Q: The target is 4a-hydroxytetrahydrobiopterin dehydratase from Meyerozyma, with this sequence: MLRRFQRCLSTVSDIQKEVQALNIGLDKYRWSVSDSETDKDALVFDCKFKNFSKTWKFLNEVAILAHTMKHHPTITTTYNKVHLSLVTHDAGNKITYKDVKLASAITEKYMEEVREVQESTTKQVEDLLKTSRKQFSFTNADKMIDELLSLKNGKAKN

The starting design is a 65-residue minibinder: QSKAEKKQKEIKAELKSLLAKINAVLDELEELGENFNSGATQERIQSLMEEHAELEAEFDKVKNQ

In silico complex, binder last:
């Protein structure tokens, strides 16, 4: 066992603790340590957005964070899907505190976008229910349909 | 005369069927909106909102025939 490897602060227990902290408040999509050949031992996050516009709103925020924090993820995106892979190349392609700090900042932006979508969806549903219920809320469907078809000469139709 | 009455009866039956479907979608949206749980719920809500829009468009199309 090389003495220099034993001085690394990236133990399995330490990494798992940081991943658990990153995932507080996350539901469907979570950070994990990848065991795939392409991302081996990288901190990865996979998520999916409603559409292209929401996807790139998030990715633009990731780009701003990477620039500001001077630490950059590998970003892979297809349509509305995003794969983020974080590792520190100068540390021998290992997870460091730079990766964890960037992941934490990315998580905050992801959660902001999730909350914004939820709030927008809630308002859209509330508005839809109010409008559509009012339009279709008559107690007698037959009578409502007759009124909507509105045949003013409707004693007898020629 | 009989042909026109049969056509109008068919239109009314179709509108009634669409109305029932619209109200079923609204009922599910109302239930889901009260349970703000997960991303799966968000996906279902979006799907239902799309279905609602399609049903309302079909209702208007049939109504205006």
């Amino acid at each position: 066992m090389l003495r220099r490897f034993q001085r690394c602060l990236s133990t399995v227990s330490d990494i798992q603790k940081e991943v658990q902290a990153l995932n507080i408040g996350l539901d469907k999509y979570r950070w994990s340590v990848s065991d795939s050949e392409t991302d081996k031992d990288a901190l990865v996050f996979d998520c999916k957005f409603k559409n292209f516009s929401k996807t790139w709103k998030f990715l633009n925020e990731v780009a701003i964070l990477a620039h500001t924090m001077k630490h950059h993820p590998t970003i892979t995106t297809t349509y509305n899907k995003v794969h983020l892979s974080l590792v520190t190349h100068d540390a021998g392609n290992k997870i460091t505190y730079k990766d964890v700090k960037l992941a934490s900042a990315i998580t905050e932006k992801y959660m902001e976008e999730v909350r914004e979508v939820q709030e927008s969806t809630t308002k859209q549903v509330e508005d839809l229910l109010k409008t559509s219920r009012k339009q279709f809320s008559f107690t007698n469907a037959d009578k409502m349909i007759d009124e909507l078809l509105s045949l003013k000469n409707g004693k007898a139709k020629n | 005369q009989s042909k026109a009455e049969k056509k109008q009866k068919e239109i009314k039956a179709e509108l009634k069927s669409l109305l029932a479907k619209i109200n079923a979608v609204l009922d599910e949206l109302e239930e889901l909106g009260e349970n703000f749980n997960s991303g799966a719920t968000q996906e279902r809500i979006q799907s239902l909102m799309e279905e609602h829009a399609e049903l309302e468009a079909e209702f208007d199309k049939v109504k205006n025939q």

Where do they meet?

A: The binder's two helices lie along a mostly helical stretch of the target, from about Gln118 to Leu149, and also reach its loop around Lys28. The surface mixes hydrophobic side chains, such as Leu129, Phe136 and Ile145, with charged ones, such as Arg133 and Asp146. All structures and effects on binding here come from a model, with nothing measured. Each step is compared with the baseline, the best design so far.

Q: The first substitution is S38D, in the binder's loop, where serine grazes target Asp27. What happens?

A: Binding is predicted to stay about the same. The aspartate is just as peripheral, which may be why the like charges cost nothing evident.

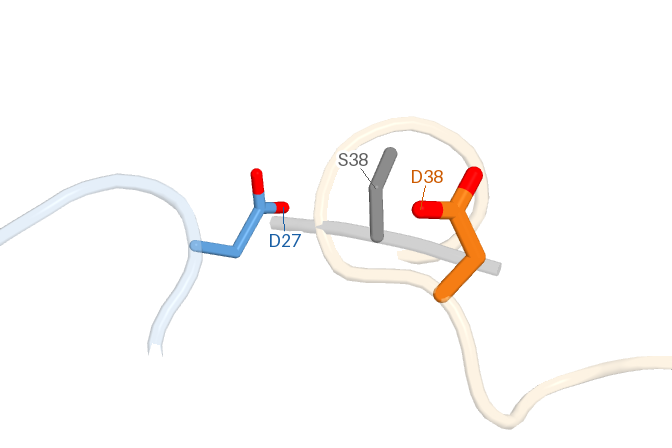
S38D beside target Asp27, with the old side chain gray, the new one orange and target residues blue. Throughout, dashed lines are the polar contacts of just the one model drawn; the text counts only contacts that most of the models share.

Q: In the first helix, Lys12 lies against target Ile145 and forms a salt bridge with Asp146. What about K12R?

A: It is computed to be neutral. Arginine keeps both interactions and reaches target Leu149, apparently doing much the same job as lysine.

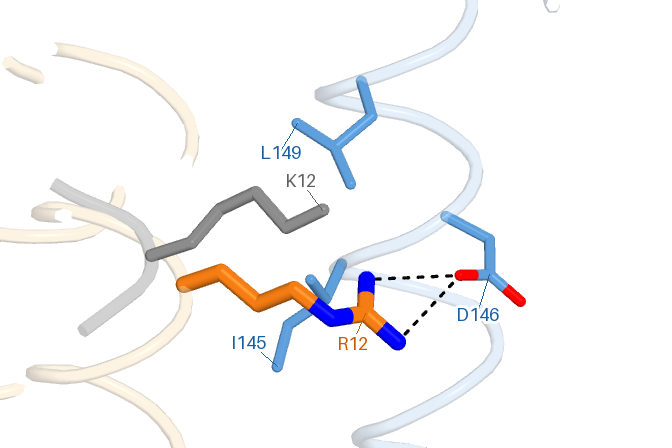
K12R with target Ile145, Asp146 and Leu149.

Q: Glu56, in the second helix, hydrogen-bonds to target Ser132 and rests against Phe136. How does E56D fare?

A: Little change is predicted. The shorter aspartate loses the hydrogen bond and only brushes Phe136, suggesting that these contacts contribute little.

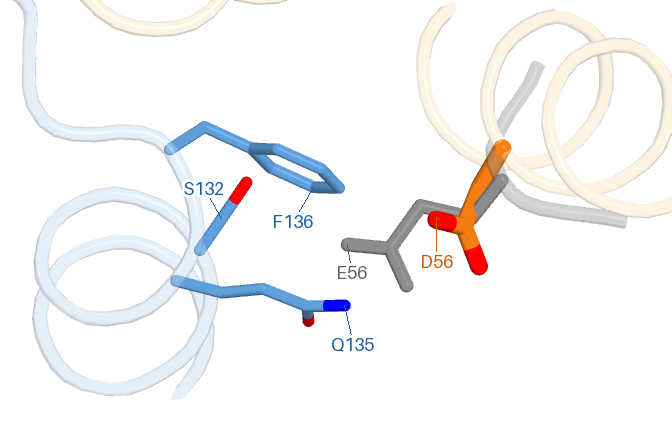
E56D with target Ser132, Gln135 and Phe136.

Q: Next come F36Y and Q46H together. The loop's Phe36 contacts target Thr122, while Gln46 skims Lys50 and Thr121 on the target.

A: The pair is computed to make no real difference. Tyrosine keeps Thr122 and adds Gln118, and histidine remains at the fringe of Thr121.

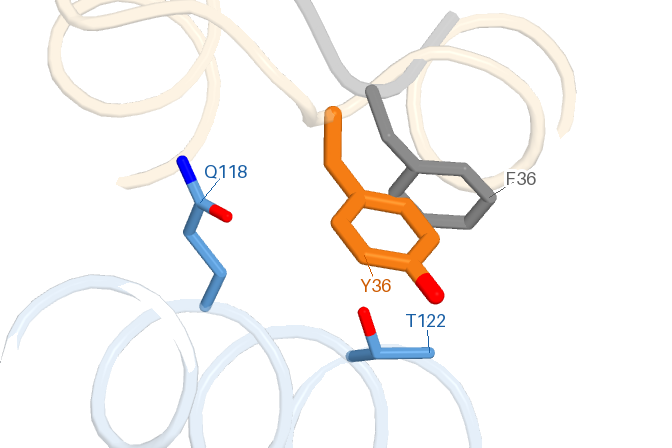
F36Y with target Gln118 and Thr122.

Q: Gln42 sits against target Gln118 and Thr121, hydrogen-bonding to the latter. What does Q42N do?

A: Predicted binding holds level. Asparagine gives up the packing but keeps the hydrogen bond, so a shorter amide seems sufficient.

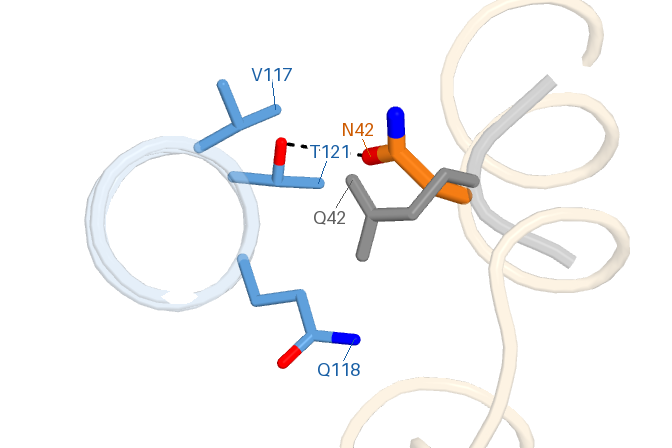
Q42N with target Val117, Gln118 and Thr121.

Q: And F59I, where the binder's ring touches target Phe136 and Leu148?

A: That is computed to be neutral. Isoleucine retains only Phe136. Elsewhere, the binder's Lys12 and Lys16 lose their salt bridges while Asn23 and Gly39 gain hydrogen bonds, so losses and gains may cancel.

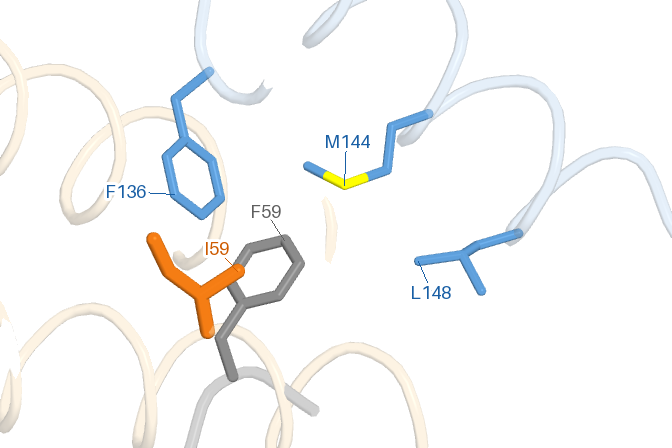
F59I with target Phe136, Met144 and Leu148.

Q: Now K12S joins F36Y, changing the lysine at target Ile145 and Asp146 and the ring at Thr122.

A: No appreciable change in binding is predicted. Serine loses the salt bridge, and tyrosine finds no lasting contact. New hydrogen bonds elsewhere may compensate, but the bridge looks dispensable. The starting design is still the baseline.

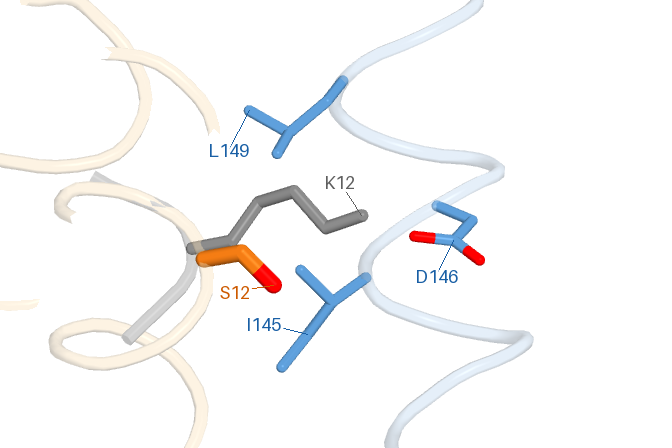
K12S with target Ile145, Asp146 and Leu149.

Q: What about L15F with G39S? Leu15 meets target Ile145 and Leu149, and Gly39, at the start of the second helix, lightly touches target Asp27 and Lys28.

A: Together they are predicted to improve binding, and both enter the baseline. Phenylalanine extends to target Leu148, plausibly covering more of that hydrophobic patch. Serine rests against Lys28 and hydrogen-bonds to target Asp27 through both its backbone and its hydroxyl, a group glycine lacks. Neither substitution appears alone, so the credit cannot be divided.

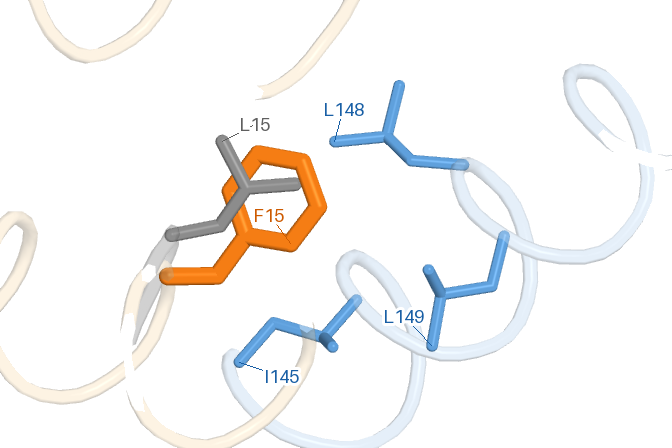
L15F with target Ile145, Leu148 and Leu149.

Q: On this baseline, Lys12 contacts target Ile145, Asp146 and Leu149, and Leu19 nestles among Phe136, Ala141, Met144 and Ile145. How do K12R and L19I fare together?

A: They are computed to be neutral. Arginine keeps the lysine's partners, and isoleucine trades target Ala141 for Phe138. The pocket seems to accept either branched hydrophobic shape.

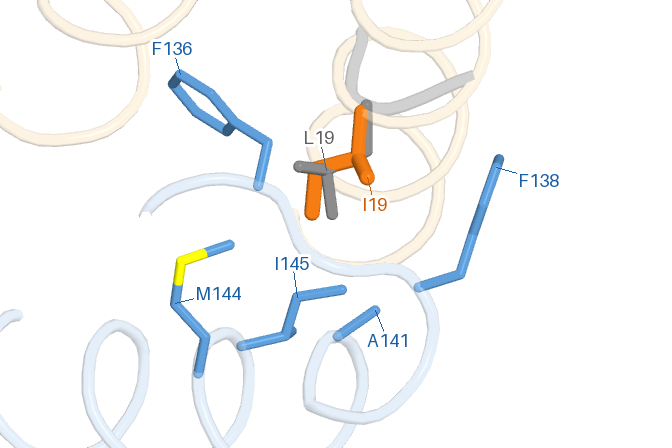
L19I with target Phe136, Phe138, Ala141, Met144 and Ile145.

Q: And K12R alone, replacing that same lysine?

A: Predicted binding is again essentially unchanged. Arginine preserves the packing and the salt bridge to target Asp146, so the two basic residues look interchangeable here.

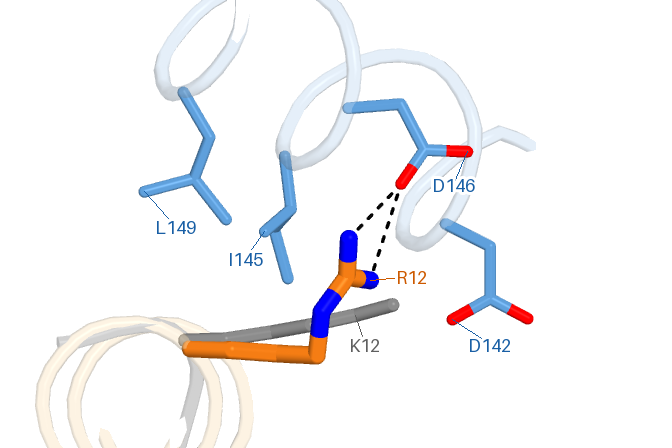
K12R with target Asp142, Ile145, Asp146 and Leu149.

Q: In the baseline, the binder's Phe36 lies against target Thr122 and Val125. What does F36L do?

A: It is computed to be favorable and is carried forward. Leucine settles against target Gln118 and Thr121 instead, and the binder's Met49 gains contact with target Leu128. Since tyrosine brings no gain in either of its pairings, a smaller, nonaromatic side chain may let this end seat better.

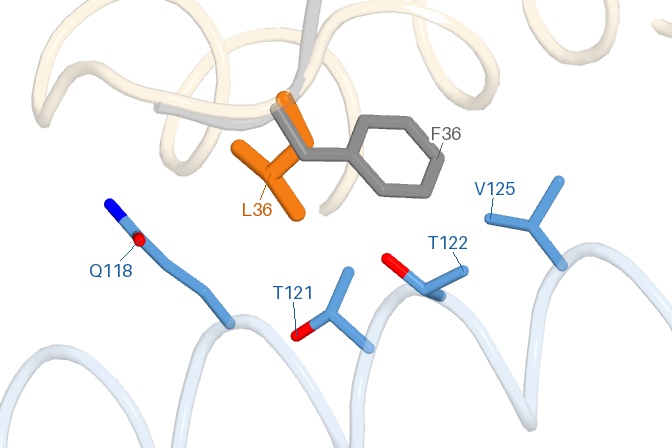
F36L with target Gln118, Thr121, Thr122 and Val125.

Q: Next are Q8E and E56V. Gln8 now touches target Leu149, and Glu56 touches Phe136.

A: The model predicts binding much like the baseline's. Each new residue keeps the same partner. With aspartate also tolerated earlier, binder position 56 seems undemanding.

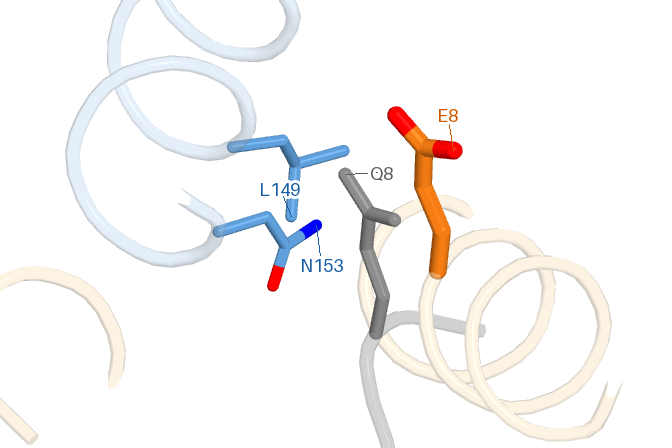
Q8E with target Leu149 and Asn153.

Q: What about Q8E by itself, at that contact with target Leu149?

A: This too is computed to be neutral. Glutamate probably offers the leucine the same short hydrocarbon stretch as glutamine, and its charge finds no partner.

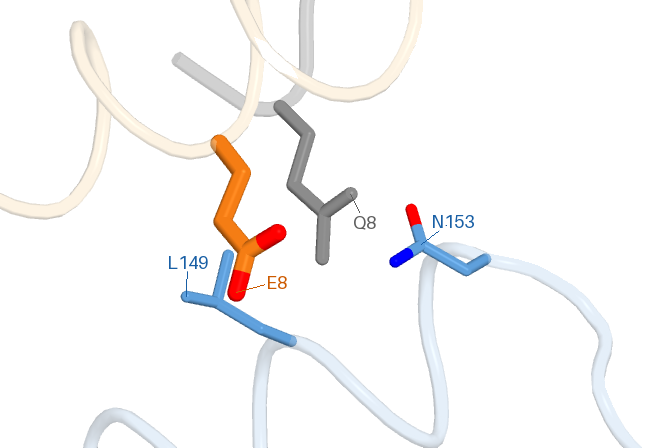
Q8E with target Leu149 and Asn153.

Q: Gly33, at the end of the first helix, only grazes target Thr122. What comes of G33A?

A: No clear shift is predicted. The added methyl reaches target Val125, but that contact is perhaps too small to matter.

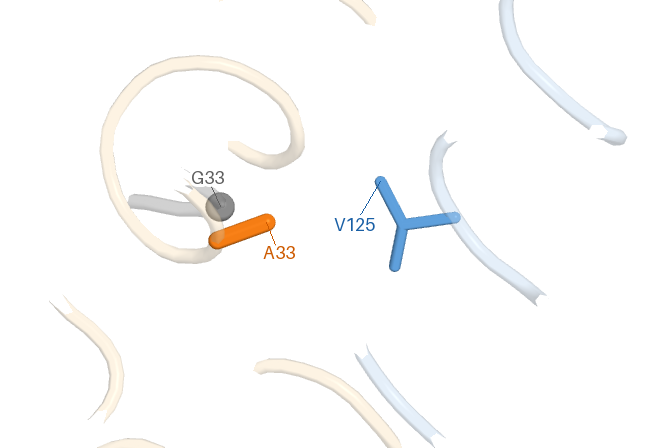
G33A with target Val125.

Q: Then F15R comes with G33H, changing the ring against target Ile145, Leu148 and Leu149 and the glycine near Thr122.

A: Binding is predicted to remain roughly level. Arginine makes no stable contact, and the binder's Lys12 loses target Ile145 and Asp146, while histidine meets Val125. The contacts do not explain why so much loss is tolerated, and they caution against calling Phe15 essential.

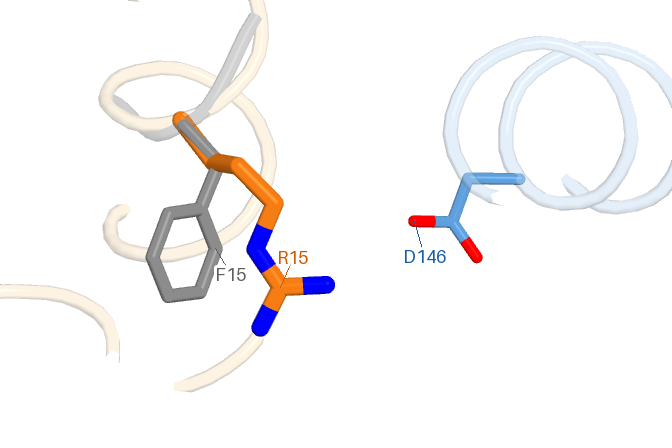
F15R with target Asp146, the old binder laid onto the new pose.

Q: What about I22T with L29E? In the first helix, Ile22 contacts target Phe136, and Leu29 contacts Val125.

A: The pair is predicted to impair binding severely. The model cannot place the binder reliably, so no new contacts can be described. Putting polar and charged groups against hydrophobic partners could spoil the interface or the packing between the binder's own helices. Either substitution, or both, may be responsible.

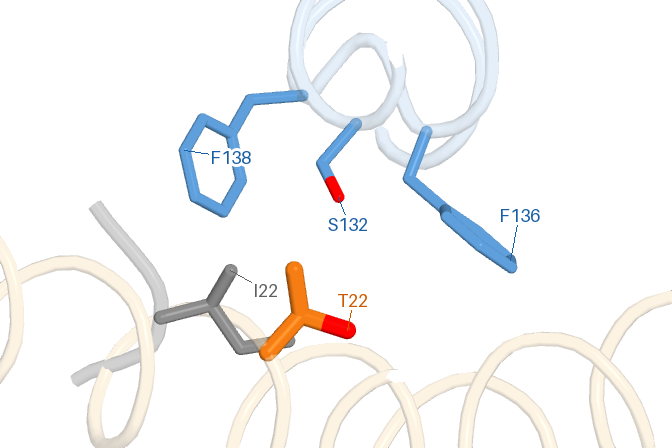
I22T with target Ser132, Phe136 and Phe138.

Q: Which design is best overall?

A: The one carrying L15F, F36L and G39S. It is predicted to bind far better than the start, with a confidently modelled interface: QSKAEKKQKEIKAEFKSLLAKINAVLDELEELGENLNSSATQERIQSLMEEHAELEAEFDKVKNQ

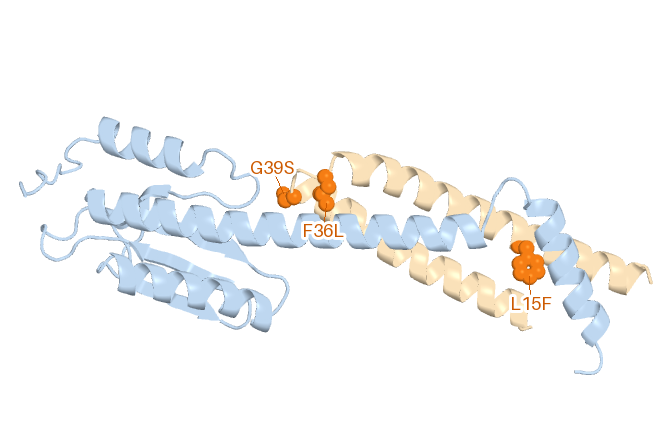
The final complex, with the target pale blue, the binder pale orange and side chains that differ from the start as orange spheres.

Q: What does this target want from a binder?

A: The predictions favor a hydrophobic stripe along the first helix. Binder Leu19 and Ile22 cover the region around target Phe136, Leu26 meets Leu129, and Leu29 meets Val125. Position 19 also accepts isoleucine. Phenylalanine at 15, facing target Ile145, Leu148 and Leu149, is favored together with serine at 39, which hydrogen-bonds to target Asp27. The clearest single preference is leucine over phenylalanine at binder position 36, beside target Gln118 and Thr121.

On the second helix, Met49 and His52 cover target Leu128, and Phe59 meets Phe136 and Leu148. Binder Asp27 and Glu30 pair with target Arg133, and binder Glu43 with target Lys28, though no step tests those salt bridges directly.

Binder positions 8, 12, 33, 38, 42, 46, 56 and 59 tolerate the substitutions tried, and an extra contact does not by itself bring a predicted gain. What the predictions most disfavor is replacing the hydrophobic residues at 22 and 29 together with polar or charged ones.